Nanobody mutations against an HTH LytTR-type domain-containing protein

Target, HTH LytTR-type domain-containing protein: MMSVALDARNRYEDLDIKKDVIFFRLGAPGLVCFHGTNYNIRKRMTGEQIQELIHDASFFKVGSDCYVNIGRIADIENDRLYFGEKGPESKSLPVSKRNQQTLRSLISSAR

Starting nanobody, numbered sequentially along the chain: EVQLVESGGGVVQPGGSLRLSCAASGFFDSYDPMYWYRQAAGIERELIASIRSDGSTYYADSVKGRFTISRDNSENTMYLQMNSLRAEDTGLYYCVKLGDYWEEEIRGNKVWGQGTLVTVSS

All structures and outcomes here come from computed predictions of the interface, not from binding measurements.

1. What do the nanobody mutations D32Y, S56F, D100R and Y101L do together? Prediction: The mutant scores below the parent sequence. Binder D32 and D100 originally form salt bridges with target K91 and R42, respectively. Removing both acids and putting arginine near target R42 probably spoils the charge pairing, but the mutant has no reliable pose to confirm this.

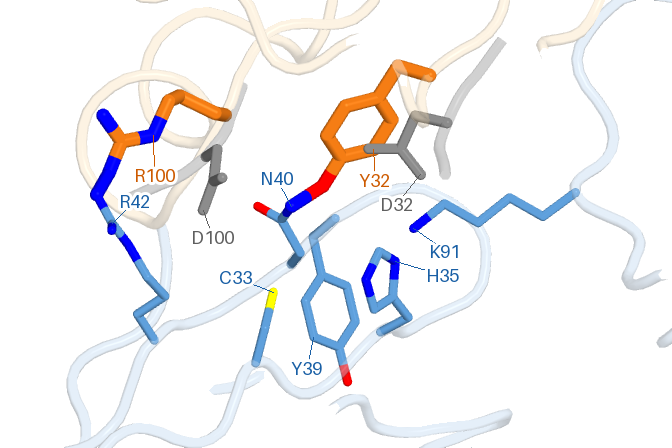
D32Y and D100R near target H35, N40, R42 and K91, with old side chains gray, new ones orange and target residues blue. Throughout, dashed lines are the polar contacts of just the one model drawn; the discussion ignores those that don't recur across predictions.

2. How does D29L with E103D fare? Prediction: Predicted binding is weaker, and the docking is uncertain. Leucine cannot keep binder D29's hydrogen bond to target H35. Aspartate retains binder E103's charge but may be too short for its salt bridge with target K43.

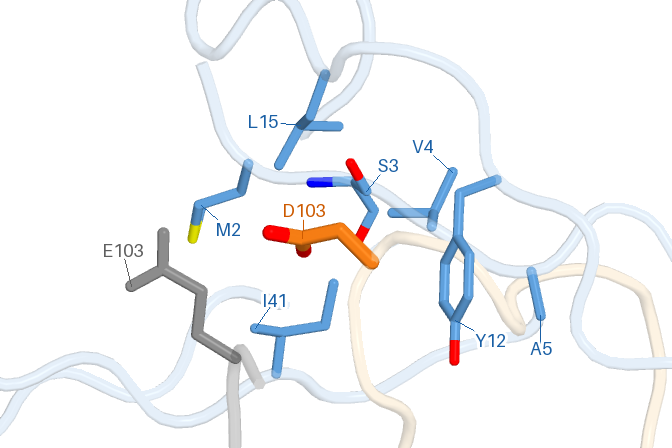
E103D laid onto the earlier design's pose, near target M2, Y12 and I41.

3. What about G99L and K110P in CDR3? Prediction: The pair is expected to hurt. Proline removes the charge that binder K110 pairs with target E89, and leucine adds bulk where glycine only grazes target N40. Both could also distort the loop, though no dependable complex emerges.

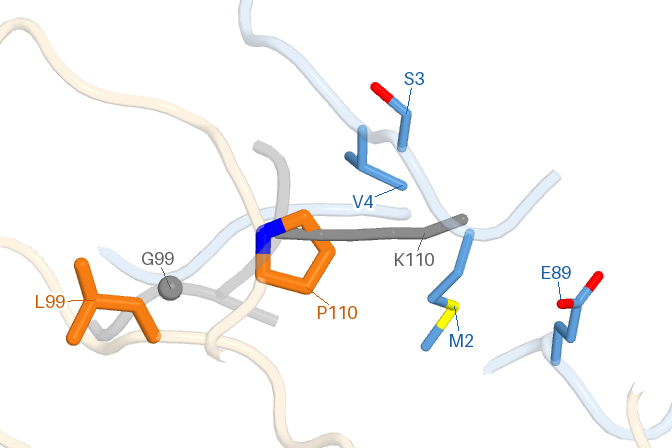
K110P and G99L, with target M2, S3, V4 and E89.

4. Does G99A alone matter? Prediction: This is a poorer predicted binder, with no settled placement on the target. The glycine's marginal contact with target N40 does not explain the result; this version of the loop may need its flexibility.

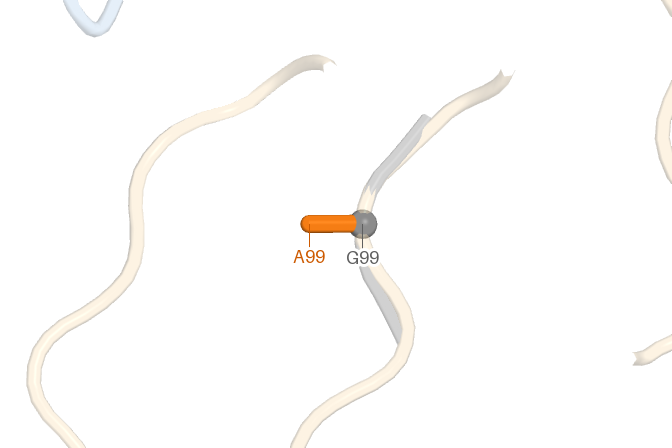
G99A, with no target residue close enough to be drawn.

5. What follows from F28E and D32Y in CDR1? Prediction: They are expected to reduce affinity. Binder F28 rests against a largely nonpolar patch including target L31, V32 and C33, where burying glutamate would probably be costly. Tyrosine also cannot form binder D32's salt bridge. The new contacts are unresolved.

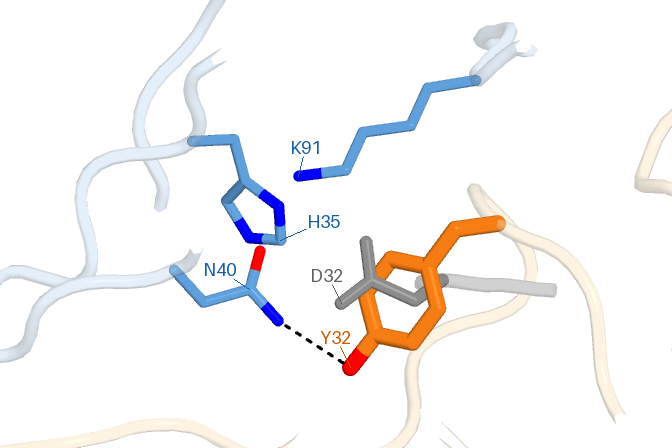
D32Y beside target H35, N40 and K91.

6. What happens when D32K reverses a charge? Prediction: The mutant scores below the parent sequence and cannot be placed with confidence. Binder D32 hydrogen-bonds to target H35 and N40 and pairs with target K91. Lysine would probably repel that last partner, suggesting that the site prefers an acid.

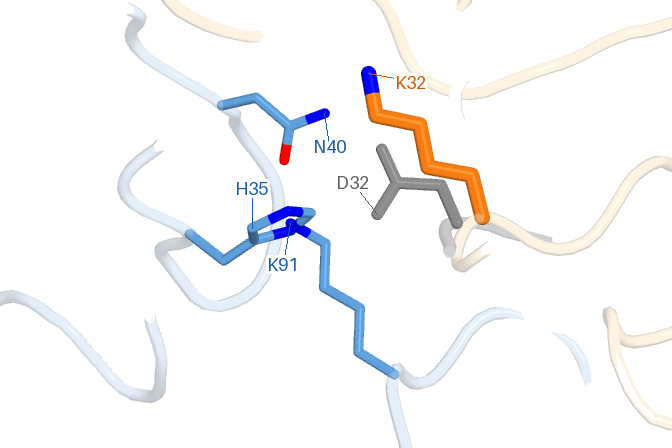
D32K beside target H35, N40 and K91.

7. How do L98W and E104G affect binding? Prediction: Predicted binding is much stronger, and this mutant becomes the parent sequence. Tryptophan keeps leucine's contact with target N38 and extends its broad ring to target K91. Binder E104 has no steady partner, and its replacement only brushes target Y12. Binder G99 gains a backbone hydrogen bond with target N40, while binder D100 loses one to target R42. Added packing and a freer loop may both contribute.

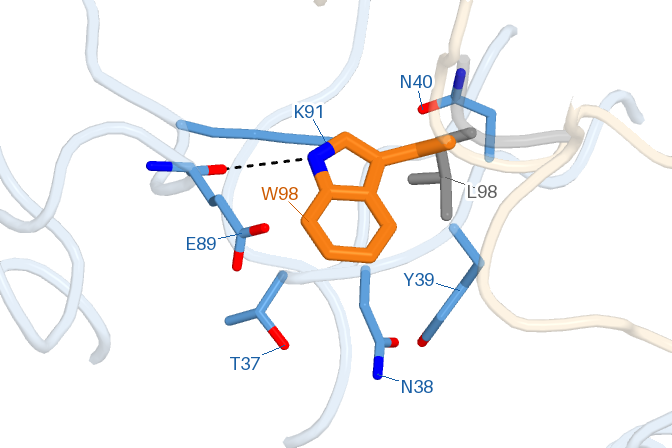
L98W among target N38, N40, E89 and K91.

8. What does S56L do in CDR2? Prediction: It is expected to enhance affinity and is carried forward. Serine hardly reaches target R80, whereas leucine lies against it, plausibly using the nonpolar stretch of the arginine side chain. Other contacts adjust too: binder F27 gains packing with target C33, and binder D100 loses its salt bridge with target R42.

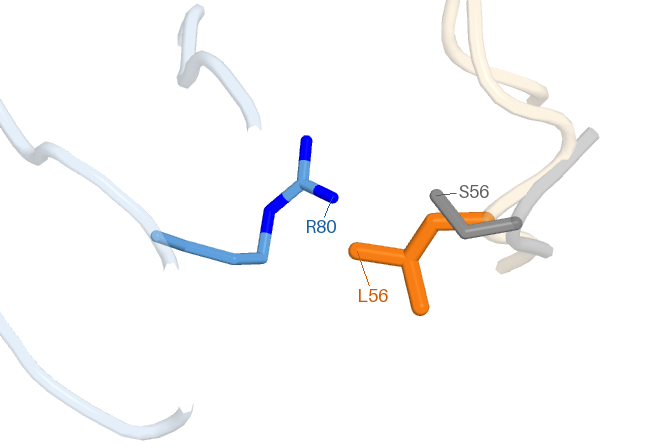
S56L next to target R80.

9. How does the combination R52N, L56Q, E103F and R107H compare? Prediction: It scores below the parent sequence. Binder position 52 trades hydrogen bonds to the backbone of target P88 and S90 for one to target S92. Binder H107 loses arginine's bond to target N10 and most of its packing on target Y39 and I41. Binder Q56 adds a hydrogen bond to target R80, and binder F103 meets target I41 and K43, apparently without making up the difference.

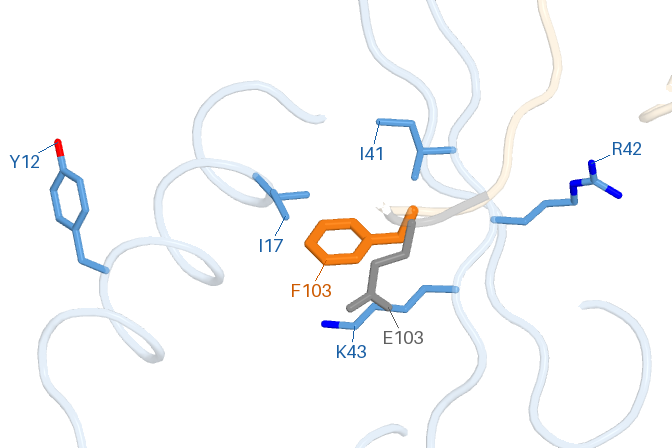
E103F with target Y12, I41, R42 and K43.

10. What is the effect of G99S with G108D? Prediction: The mutant is a poorer predicted binder. Serine keeps the backbone bond with target N40, while the previously unengaged binder position 108 gains a backbone bond with target A8 and a salt bridge with target R9. Binder D32 loses packing against target H35, but the contacts mostly show gains and do not explain the outcome.

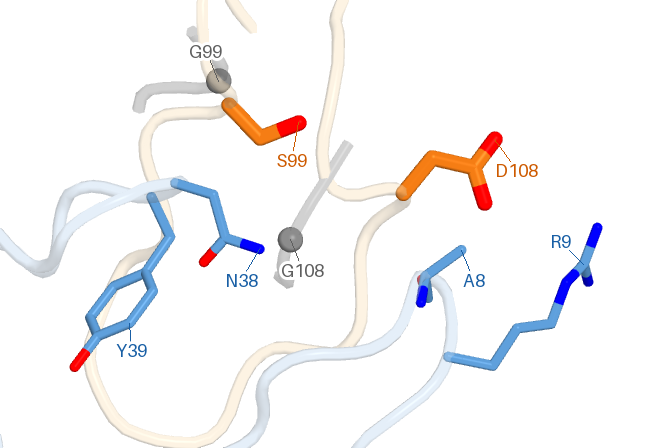
G99S and G108D with target A8, R9, N38 and Y39.

11. What if Y31D replaces a ring with an acid? Prediction: Predicted binding is far weaker. The tyrosine sits against target F23, R25, C66 and L93. Aspartate forms a salt bridge with target R25 but leaves the other partners, and binder D29 loses its own bridge to that arginine. This largely hydrophobic patch seems to need coverage more than another charge.

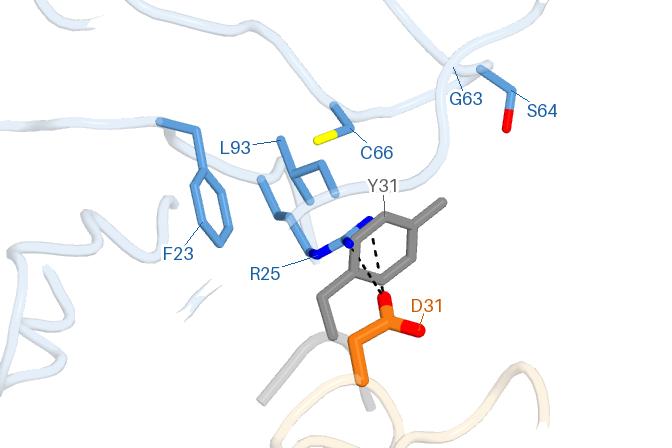
Y31D among target F23, R25, C66 and L93.

12. Where do D32L and I106R leave the design? Prediction: It scores far below the parent sequence. Leucine touches target H35 and N40 but gives up aspartate's hydrogen bond to target N40 and salt bridge with target K91, and the pose shifts. Binder position 106 has little contact before or after, so the lost acid is the likelier cause, although it is not isolated here.

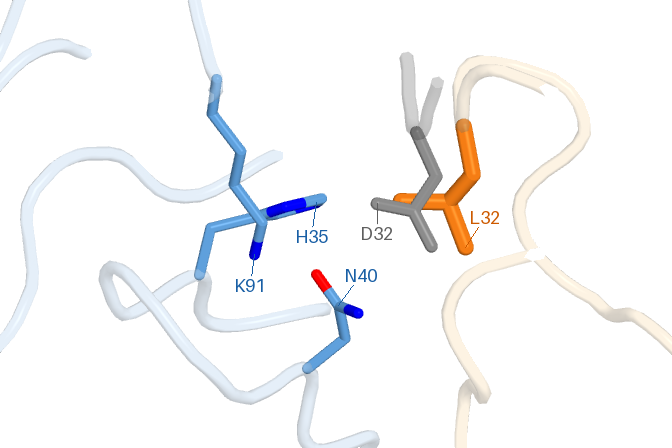
D32L beside target H35, N40 and K91.

13. What comes of F27D, D29Q, D54V and Y101S? Prediction: They are expected to reduce affinity sharply, and no trustworthy pose remains. The mutations remove binder F27's ring from target C33 and R42, along with the acids that pair with target R25 and R80. Binder Y101 bonds through its backbone, so the effect of serine is harder to judge.

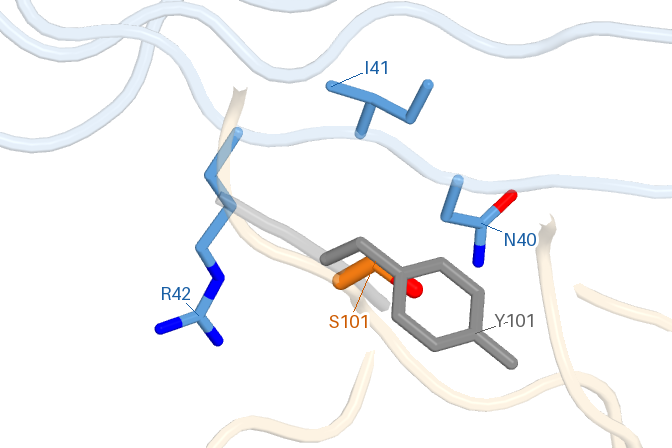
Y101S alongside target N40, I41 and R42.

14. How do R52D, G99E, Y101R and W102M perform? Prediction: This is a much poorer predicted binder. The backbone bonds with target N40 and R42 persist, and methionine keeps tryptophan's partners, target L31, R42 and R44. Binder D52 engages target R80 and S92 instead of the backbone of target P88 and S90, while binder W98 loses contact with target K91. These losses may matter, but no single mutation can be blamed.

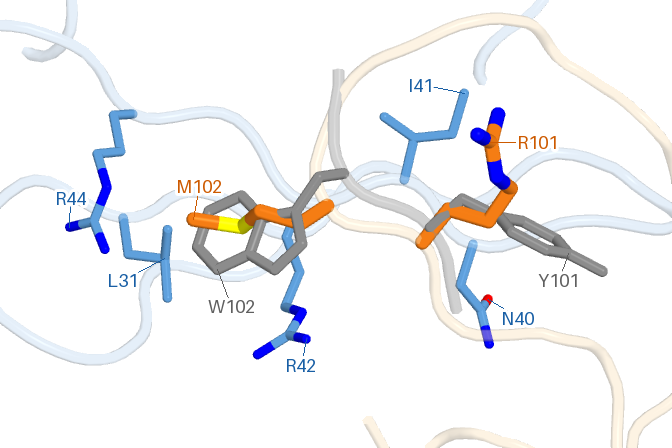
W102M and Y101R with target L31, N40, R42 and R44.

15. What does R52N do by itself? Prediction: It is expected to hurt. Asparagine again bonds to target S92 in place of the backbone of target P88 and S90, and binder F27, D32 and E103 lose some packing. Arginine's long reach and hydrogen-bond donors appear to suit this target loop.

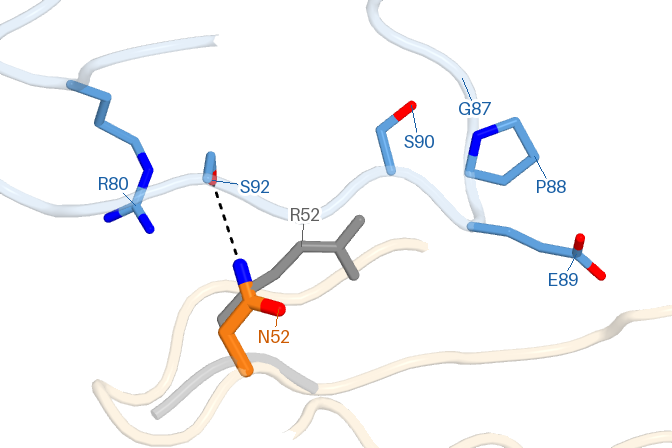
R52N near target R80, P88, S90 and S92.

16. What results from T57A, G99A, Y101H and I106P? Prediction: The mutant scores above the parent sequence, and all the mutations are kept. Binder positions 99 and 101 retain their backbone bonds with target N40, as does 101 with target R42. Binder A57 and P106 make no steady contact, binder L47 gains packing with target E89, and binder E103 loses it with target Y12. These contacts offer little explanation, though proline may stiffen CDR3 usefully. Since G99A alone is expected to hurt the starting design, its effect may depend on context or be outweighed here.

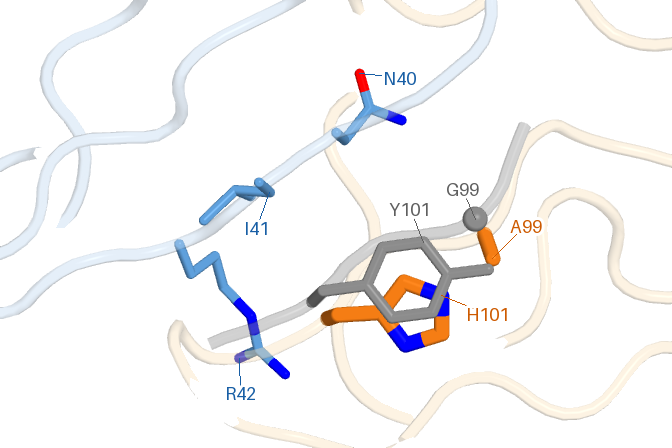
Y101H and G99A alongside target N40, I41 and R42.

Mutant 16 is the best design overall, carrying S56L, T57A, L98W, G99A, Y101H, E104G and I106P. It scores far above the start, and its interface is predicted with moderate confidence.

Final sequence: EVQLVESGGGVVQPGGSLRLSCAASGFFDSYDPMYWYRQAAGIERELIASIRSDGLAYYADSVKGRFTISRDNSENTMYLQMNSLRAEDTGLYYCVKWADHWEGEPRGNKVWGQGTLVTVSS

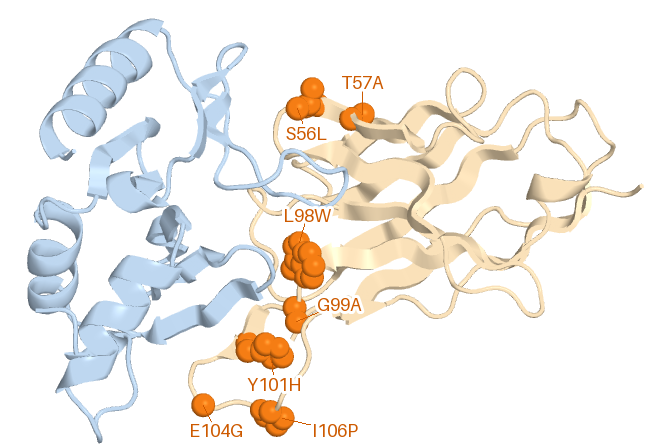
The final complex, with the target pale blue, the binder pale orange and side chains that differ from the start as orange spheres.

What does this target want from a binder? In CDR1, the predictions favor an aromatic ring at 31 against target R25, C66 and L93, and aspartate at 32 facing target N40 and K91. In CDR2, they favor arginine at 52 to reach the backbone of target P88 and S90, and leucine at 56 against target R80. In CDR3, they favor tryptophan at 98 together with glycine at 104, in a loop whose backbone at 99, 101 and 103 pairs with target N40 and R42.

The best design also keeps salt bridges from binder D29, D54, E103 and K110 to target R25, R80, K43 and E89, respectively, although none is tested alone. The predictions argue against removing the acid at binder position 32, shortening binder R52, or trading binder Y31's broad packing for a salt bridge.